# Fitting a minibinder to a Bacillus PD(D/E)XK endonuclease domain

The site on this target, a PD(D/E)XK endonuclease domain-containing protein from Bacillus, posed a problem of mixed chemistry. Its largely helical surface set aliphatic and aromatic side chains among lysine, arginine and acidic residues. A binder had to cover the greasy parts while leaving the charges either a partner or access to water.

Target sequence: MNRRGMIGYASEKLVELDLLFQGVVVLLPSQPDLEYDLVAIVDGGHFKVQVKTGKRKEDKALIADLRKSANPRNPYKRLHYEQGDVDIFAITDPETRRVAYFPLGEVKREVTFRFEERSCNNGHEERPFDDFTDIRTAIERMKRLRGNAEEVSA

The starting design, a 65-residue minibinder: QLELPSPDASPYEAFAFALMEGFFHPDDPELIREVLAYLERIASPEYAKLVRLVRNFQEELLAAN

Co-folded model of the target and the binder:
């Protein structure tokens, strides 16, 4: 297994560990080729989680591309996750071995988390990493997004 | 060779280290054995499920060599 495959597999196990420390029950699918890597059981709800290994922008930010992998036969076409495929992304920071959680649908392409050592003084939306380490925060955000969508379509 | 976490590392930091370090060096069985030794040093009944998870993962890496 090459270095990227090993980092990805380690990230999946790190998310299992992180959720265990949050008191969250994790179910691992026995089937291959699913759109998600694990299911988190939180307060009786079942949430499909896709693990992403984050990329550091120096020591300032952690970034993750929330799109599907490129089509191997057409590298210029990226696939997107749809509602029902994934509920929550878990984004790992391999350097600190911590995890951030973020819902499908809040951003189109990528999410950026800032580390707490950075001052937020420019007026643009910023996502401190430490605000997203609890999976319940991502679930709350996910429910708000889905509630808004239901109101529009009703 | 292997720089262990500080003695005041939190349980999360200690187990995350034990999980990740061996995995980034899967072709180094001596390093993996050092990680397993560290894991056994921090093990406790309070974290038995986590110890089992990390041990099984590292032993899979060791067996693959």
């Amino acid at each position: 297994m090459n270095r990227r495959g090993m980092i990805g597999y380690a990230s999946e196990k790190l998310v299992e560990l992180d959720l265990l420390f949050q008191g969250v029950v994790v179910l691992l699918p026995s089937q291959p080729d699913l759109e998600y890597d694990l299911v988190a059981i939180v307060d009786g709800g079942h949430f499909k989680v896709q693990v992403k290994t984050g990329k550091r922008k120096e020591d300032k930010a952690l970034i993750a591309d929330l799109r599907k992998s490129a089509n191997p036969r057409n590298p210029y076409k990226r696939l997107h996750y749809e509602q029902g495929d994934v509920d929550i992304f878990a984004i790992t920071d391999p350097e600190t071995r911590r995890v951030a959680y973020f819902p499908l649908g809040e951003v189109k392409r990528e999410v950026t988390f800032r580390f707490e050592e950075r001052s937020c003084n420019n007026g643009h939306e910023e996502r401190p990493f430490d605000d997203f380490t609890d999976i319940r925060t991502a679930i709350e955000r996910m429910k708000r997004l889905r509630g808004n969508a239901e109101e529009v379509s009703a | 060779q292997l720089e262990l976490p500080s003695p005041d590392a939190s349980p999360y930091e200690a187990f995350a280290f034990a999980l990740m370090e061996g995995f980034f060096h899967p072709d180094d069985p001596e390093l993996i054995r050092e990680v397993l030794a560290y894991l056994e040093r921090i093990a406790s009944p309070e974290y038995a499920k986590l110890v089992r998870l990390v041990r099984n993962f590292q032993e899979e890496l060791l067996a693959a060599n």

All structures and outcomes here were computed, and none was confirmed by experiment. Each round applied a set of swaps to the best binder so far, called the working design, and was judged against it.

## Round 1: L19R+F24V+L50I

Grafting L19R+F24V+L50I onto the working design greatly loosened its predicted grip. In the binder's first helix, L19 had rested on target K13, L14 and L17, and F24 on target I7. In its third helix, L50 had covered target L17, L20 and F21. The variant could not be placed reliably and was dropped. A positive charge beside a lysine and two leucines was a plausible culprit, though the other swaps may have contributed.

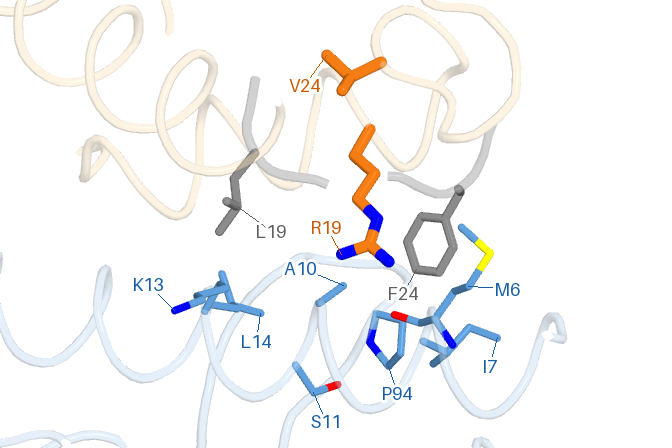
L19R+F24V overlaid on the earlier pose near target I7, K13 and L14, with old side chains gray, new ones orange and target residues blue. These views use one predicted model apiece and draw its polar contacts as dashes; the text goes by what most predictions agree on, which may be fewer bonds.

## Round 2: P11G+F24E

The P11G+F24E substitutions sharply reduced predicted affinity. Binder P11 had leaned on target F21, and binder F24 on target I7, but now no convincing complex emerged. Glycine removed the proline ring and glutamate offered a charge to an isoleucine, so either could have cost nonpolar contact.

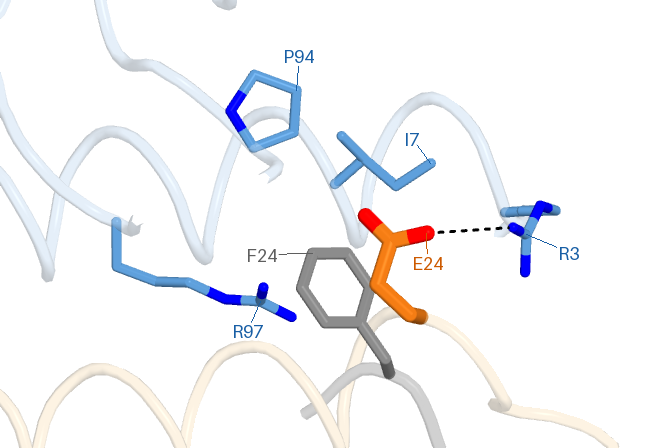
F24E beside target R3, I7, P94 and R97.

## Round 3: L19Y+F57W

For L19Y+F57W, binding was expected to fall steeply. Binder L19 and F57 had both touched target K13, with the phenylalanine also reaching target Y9. Both replacements were larger and may have crowded this shared patch, although the variant's position was too uncertain to show a clash.

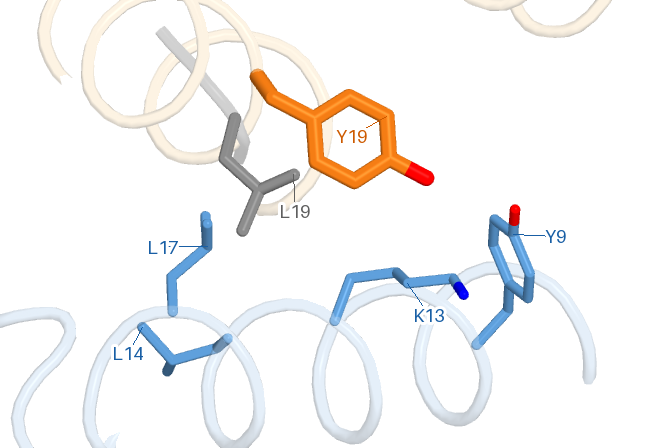
L19Y among target Y9, K13, L14 and L17.

## Round 4: F23V+V54M

Put simply, F23V+V54M made the modelled binder stick far less tightly, with no dependable docking arrangement. Binder F23 had spanned target M6, Y9 and A10, while binder V54 had only grazed target L17. Valine probably could not cover what the ring had covered, and the longer methionine may have needed more room than it had.

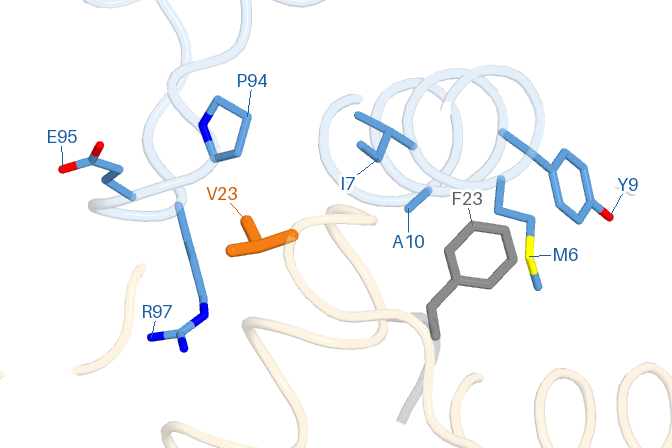
F23V superimposed on the earlier pose, with target M6, Y9 and A10.

## Round 5: Y12R+A16T

With Y12R+A16T, predicted binding suffered badly, and the new contacts could not be read. Binder Y12 had lain against target L17, D18 and F21, hydrogen bonding to D18 and to the backbone of target R97. Arginine was unlikely to reproduce that pairing of ring and hydroxyl. Binder A16 had also touched target R97, where a branched threonine may have fitted poorly. The starting sequence remained the working design.

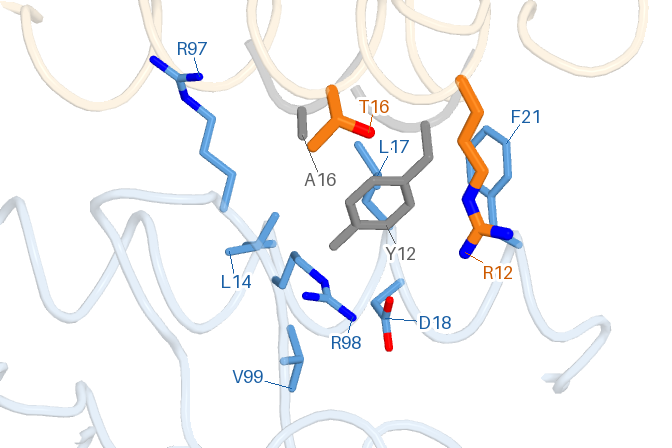
Y12R+A16T laid onto the earlier pose near target L17, D18, F21 and R97.

## Round 6: F24W+F57L

After F24W+F57L, the binder showed a large gain in predicted affinity, and both swaps entered the working design. Binder W24 kept the contact with target I7, extended to target P94 and formed a backbone hydrogen bond with target R3. Binder L57 only brushed target Y9 and K13, where phenylalanine had rested, and binder Y12 lost its hydrogen bond to target D18. The broader tryptophan ring offered a tempting explanation, but neither swap was tested alone.

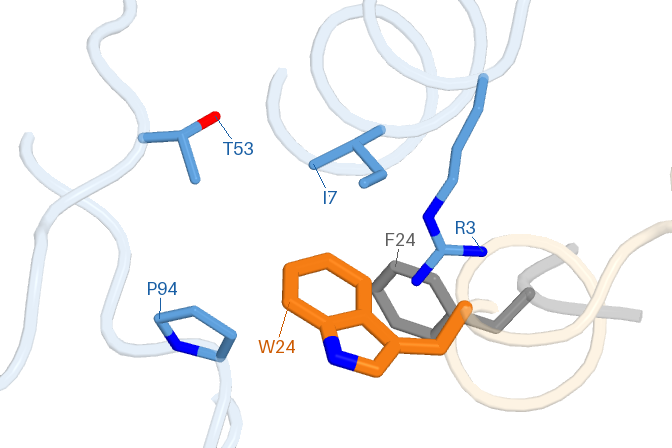
F24W with target R3, I7, T53 and P94.

## Round 7: Y12W+F15A+Y47V

Adding Y12W+F15A+Y47V to the working design severely weakened its computed grip and left its placement unresolved. Three binder rings had shared one patch: Y12 on target L17, D18, F21 and R97, F15 on target L17, and the loop residue Y47 on target F21. The swaps shrank two side chains and removed the hydroxyl at position 12, probably sacrificing both coverage and the hydrogen bond to the target's R97 backbone.

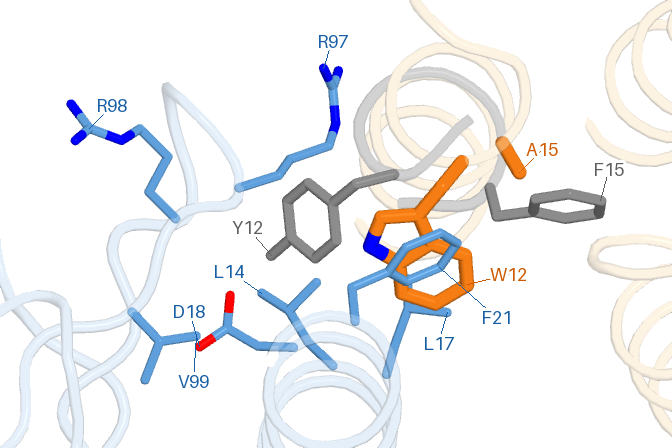
Y12W+F15A overlaid on the earlier pose beside target L17, D18, F21 and R97.

## Round 8: F17Y+F23N

The F17Y+F23N substitutions greatly reduced modelled affinity, and no trustworthy complex resulted. Binder F17 had lain against target R97, and binder F23 against target M6, Y9 and A10. Tyrosine merely added a hydroxyl, whereas asparagine replaced a ring with a small polar amide that tends to disfavor helices. The latter seemed the harsher change, but their effects were not separated.

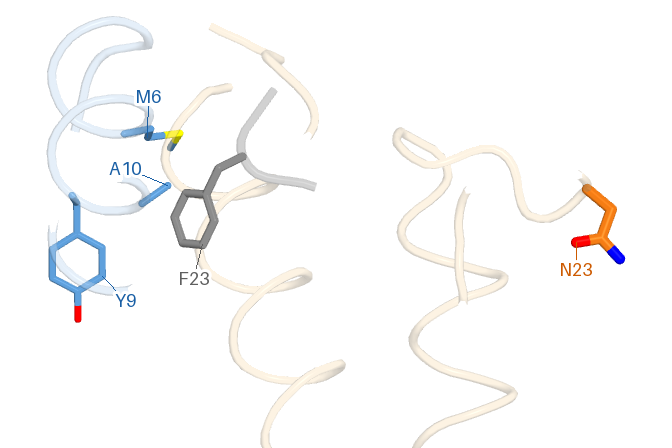
F23N placed on the earlier pose, facing target M6, Y9 and A10.

## Round 9: F17R+M20V

For F17R+M20V, the model expected binding to drop heavily and could not settle on an orientation. Binder F17 had contacted target R97, so an arginine there may have met repulsion. Binder M20 had stretched across target A10, L14 and R97, a reach that a short, branched valine probably lacked.

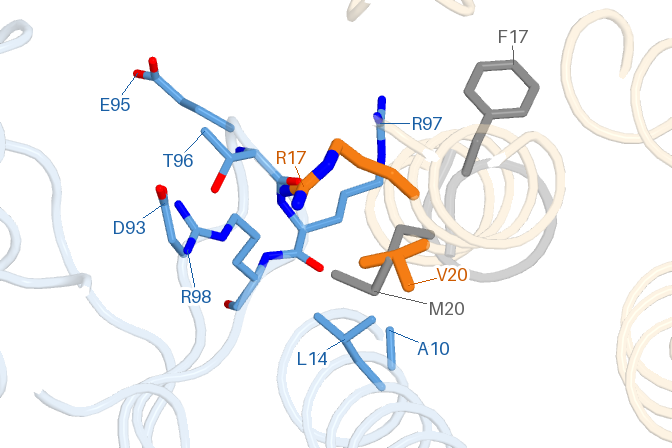
F17R+M20V superimposed on the earlier pose near target A10, L14 and R97.

## Round 10: P11V+A16L

In short, P11V+A16L was predicted to make the binder stick much less tightly. Binder P11 had met target F21, and the small binder A16 had sat against target R97. Leucine may have overfilled that space, or losing proline may have altered the start of the first helix. Without a credible bound structure, both ideas remained open.

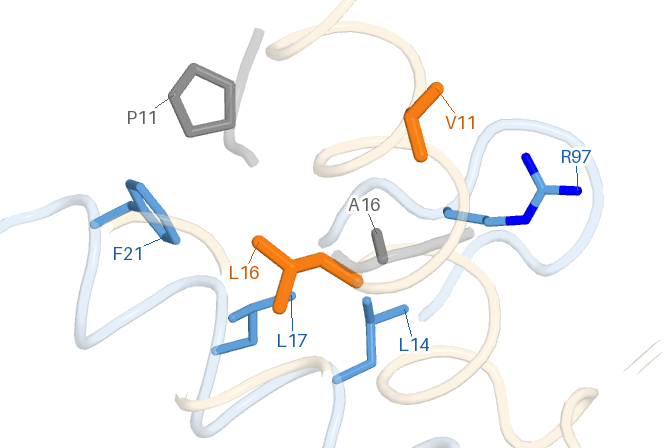
P11V+A16L laid onto the earlier pose, with target L14, L17, F21 and R97.

## Round 11: Y12V+M20L

As for Y12V+M20L, computed binding suffered greatly, and the interface could no longer be assigned. Valine had neither the ring that binder Y12 had laid on target L17 and F21 nor a hydroxyl for the target's R97 backbone. Leucine kept binder position 20 nonpolar, but its branched shape may have suited target A10, L14 and R97 less well than flexible methionine.

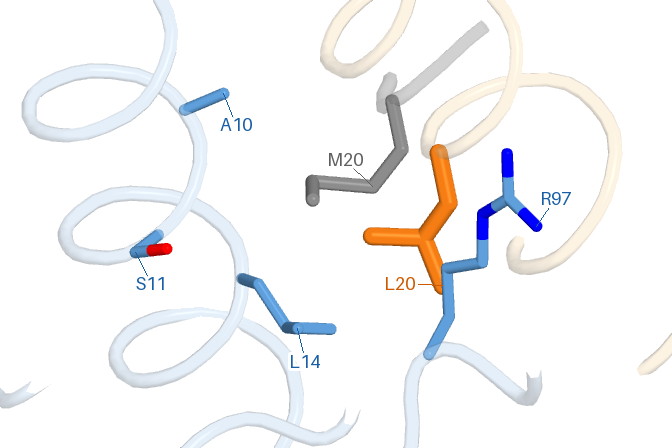
M20L among target A10, S11, L14 and R97.

## Round 12: F17Y+F23Q

After F17Y+F23Q, the binder showed a large loss in predicted affinity and no well-defined seat on the target. Glutamine was longer than the asparagine of round 8, yet apparently still a poor substitute for a ring against target M6, Y9 and A10. Both rounds also carried F17Y beside target R97, so that swap could not be cleared. The working design was still that of round 6.

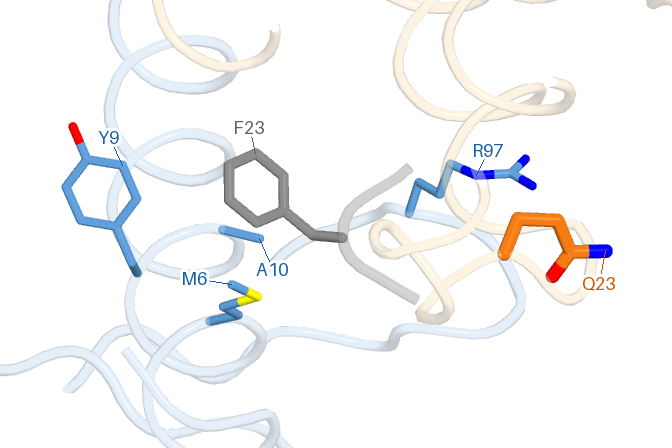
F23Q overlaid on the earlier pose near target M6, Y9, A10 and R97.

## Round 13: P26R+L50V

Grafting P26R+L50V onto the working design improved its predicted grip, and both swaps were kept. In a binder loop, R26 touched target M6 as proline had, while binder V50 retained leucine's contacts with target L17, L20 and F21.

The differences lay elsewhere. Binder L53 gained target E16 and L17, binder F15 moved from target L17 to F21, and binder W24 lost target P94. A smaller residue at position 50 may have let the third helix settle differently, but the swapped residues' own contacts did not explain the gain.

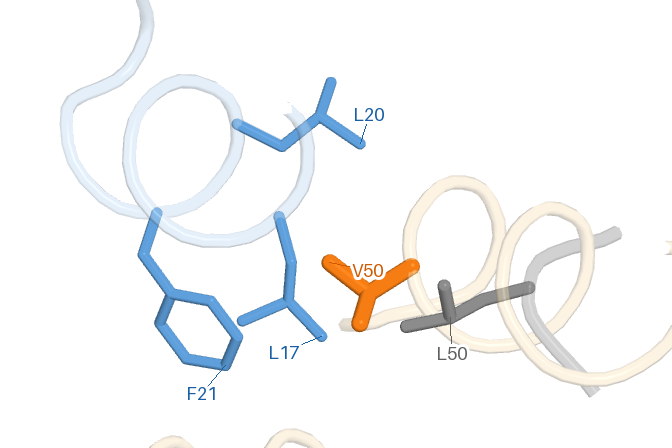
L50V against target L17, L20 and F21.

## Round 14: F15Y+A16S+L57F

The F15Y+A16S+L57F substitutions enhanced predicted affinity, and all three were carried forward. Binder Y15 stayed on target F21. Binder S16 kept alanine's contact with target R97, added a hydrogen bond to it and also touched target L17. Serine thus seemed to supply a polar partner with little extra bulk. The restored binder F57 covered target Y9, A10 and K13, where leucine had reached only K13.

Elsewhere, binder Y12 regained its hydrogen bond to target D18, binder F23 reached target G5, and binder W24 recovered target P94. In exchange, target R97 lost its packing with binder Y12 and F17 and its salt bridge with binder E21. No single swap could be credited.

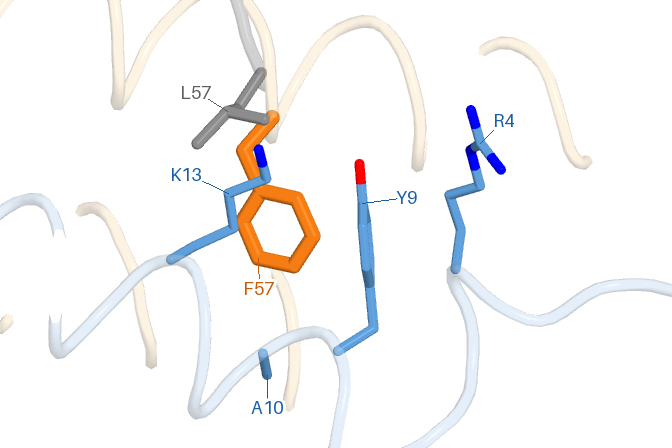
L57F beside target R4, Y9, A10 and K13.

## Round 15: F23D+R26D

For F23D+R26D, binding was expected to fall, and the pair was set aside. Binder F23 had covered target G5, M6, I7 and A10, but aspartate kept only A10. Binder R26, which by then rested on target G5 and hydrogen bonded to its backbone, gave way to an aspartate that scarcely reached target R3.

Binder W24 also lost target I7 and P94, and binder E60 lost its packing against target R4, although binder L61 picked up target M6. The short, charged side chains appeared to suit this mostly nonpolar patch poorly.

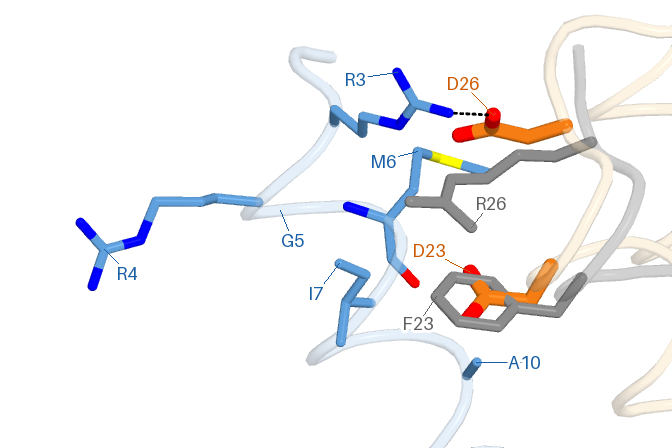
F23D+R26D with target R3, R4, G5, M6, I7 and A10.

## Round 16: L4P+W24F+D28S

Put simply, L4P+W24F+D28S left the modelled binder sticking about as tightly as before, and the working design stood. Binder loop positions 4 and 28 made no consistent target contact before or after. Binder F24 only skimmed target I7 and P94, where tryptophan had packed. That this cost so little suggested that tryptophan was not essential here, a caution against crediting it alone for round 6.

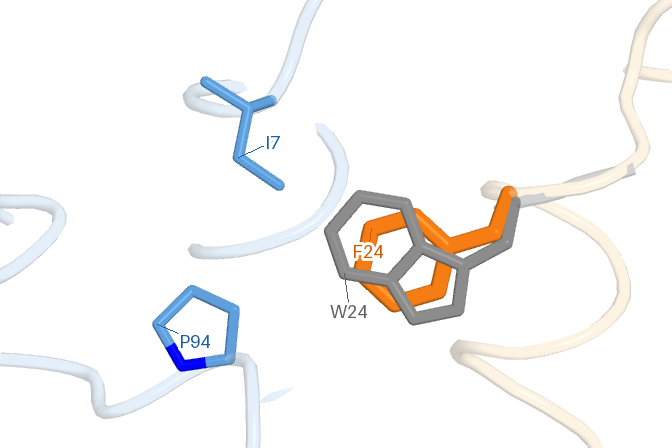
W24F next to target I7 and P94.

## Round 17: E13K+L19D

With E13K+L19D, predicted binding suffered severely, and no reliable bound arrangement remained. Binder L19 had nestled against target K13, L14 and L17. Burying aspartate between leucines probably cost more than any attraction to the lysine could repay. Binder E13 had been just within reach of target R97, so reversing its charge may have added repulsion.

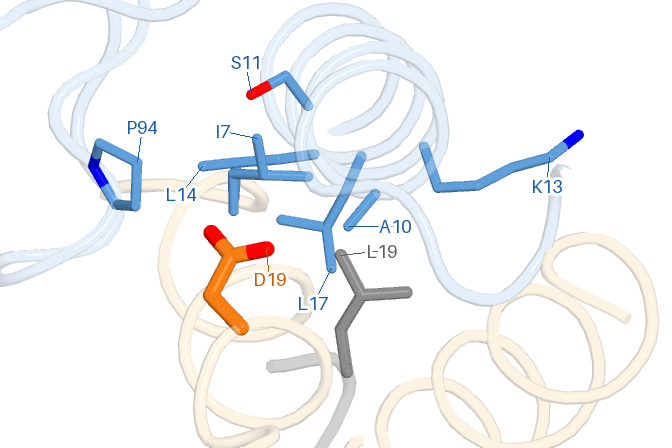
L19D laid onto the earlier pose near target K13, L14 and L17.

## What the predictions favored

The best design overall came from round 14, with predicted binding far better than at the start. It carried F15Y+A16S+F24W+P26R+L50V, position 57 having returned to phenylalanine.

Final sequence: QLELPSPDASPYEAYSFALMEGFWHRDDPELIREVLAYLERIASPEYAKVVRLVRNFQEELLAAN

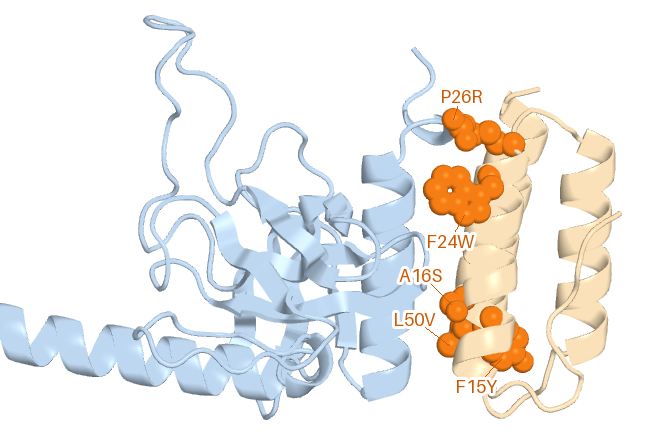
The whole final complex, with the target pale blue, the binder pale orange and side chains that differ from the start as orange spheres.

Because swaps always came in groups, preferences at single positions remained inferences. The predictions favored a nonpolar core on the binder's first helix, with leucine at 19, methionine at 20 and phenylalanine at 23 covering the target face from G5 to L17. Beside it they favored an aromatic ring at 24, either tryptophan or phenylalanine, facing target I7 and P94.

Around target F21, the favored binder offered proline at 11, rings at 12, 15 and 47, and a compact valine at 50, while phenylalanine at 57 covered target Y9 and K13. Its polar contacts were specific: binder Y12 with target D18 and the R97 backbone, binder S16 with target R97, binder R26 with the target's G5 backbone, and binder E60 with target R4 and Y9.

The predictions disfavored binders with charge or extra bulk at 19, small or polar residues at 23, valine or glutamate at 24, branched side chains at 16 or 20, or any of the tested replacements for P11 and Y12. Overall, they favored closely fitted nonpolar side chains in the center, with polar groups placed where the target offered a partner.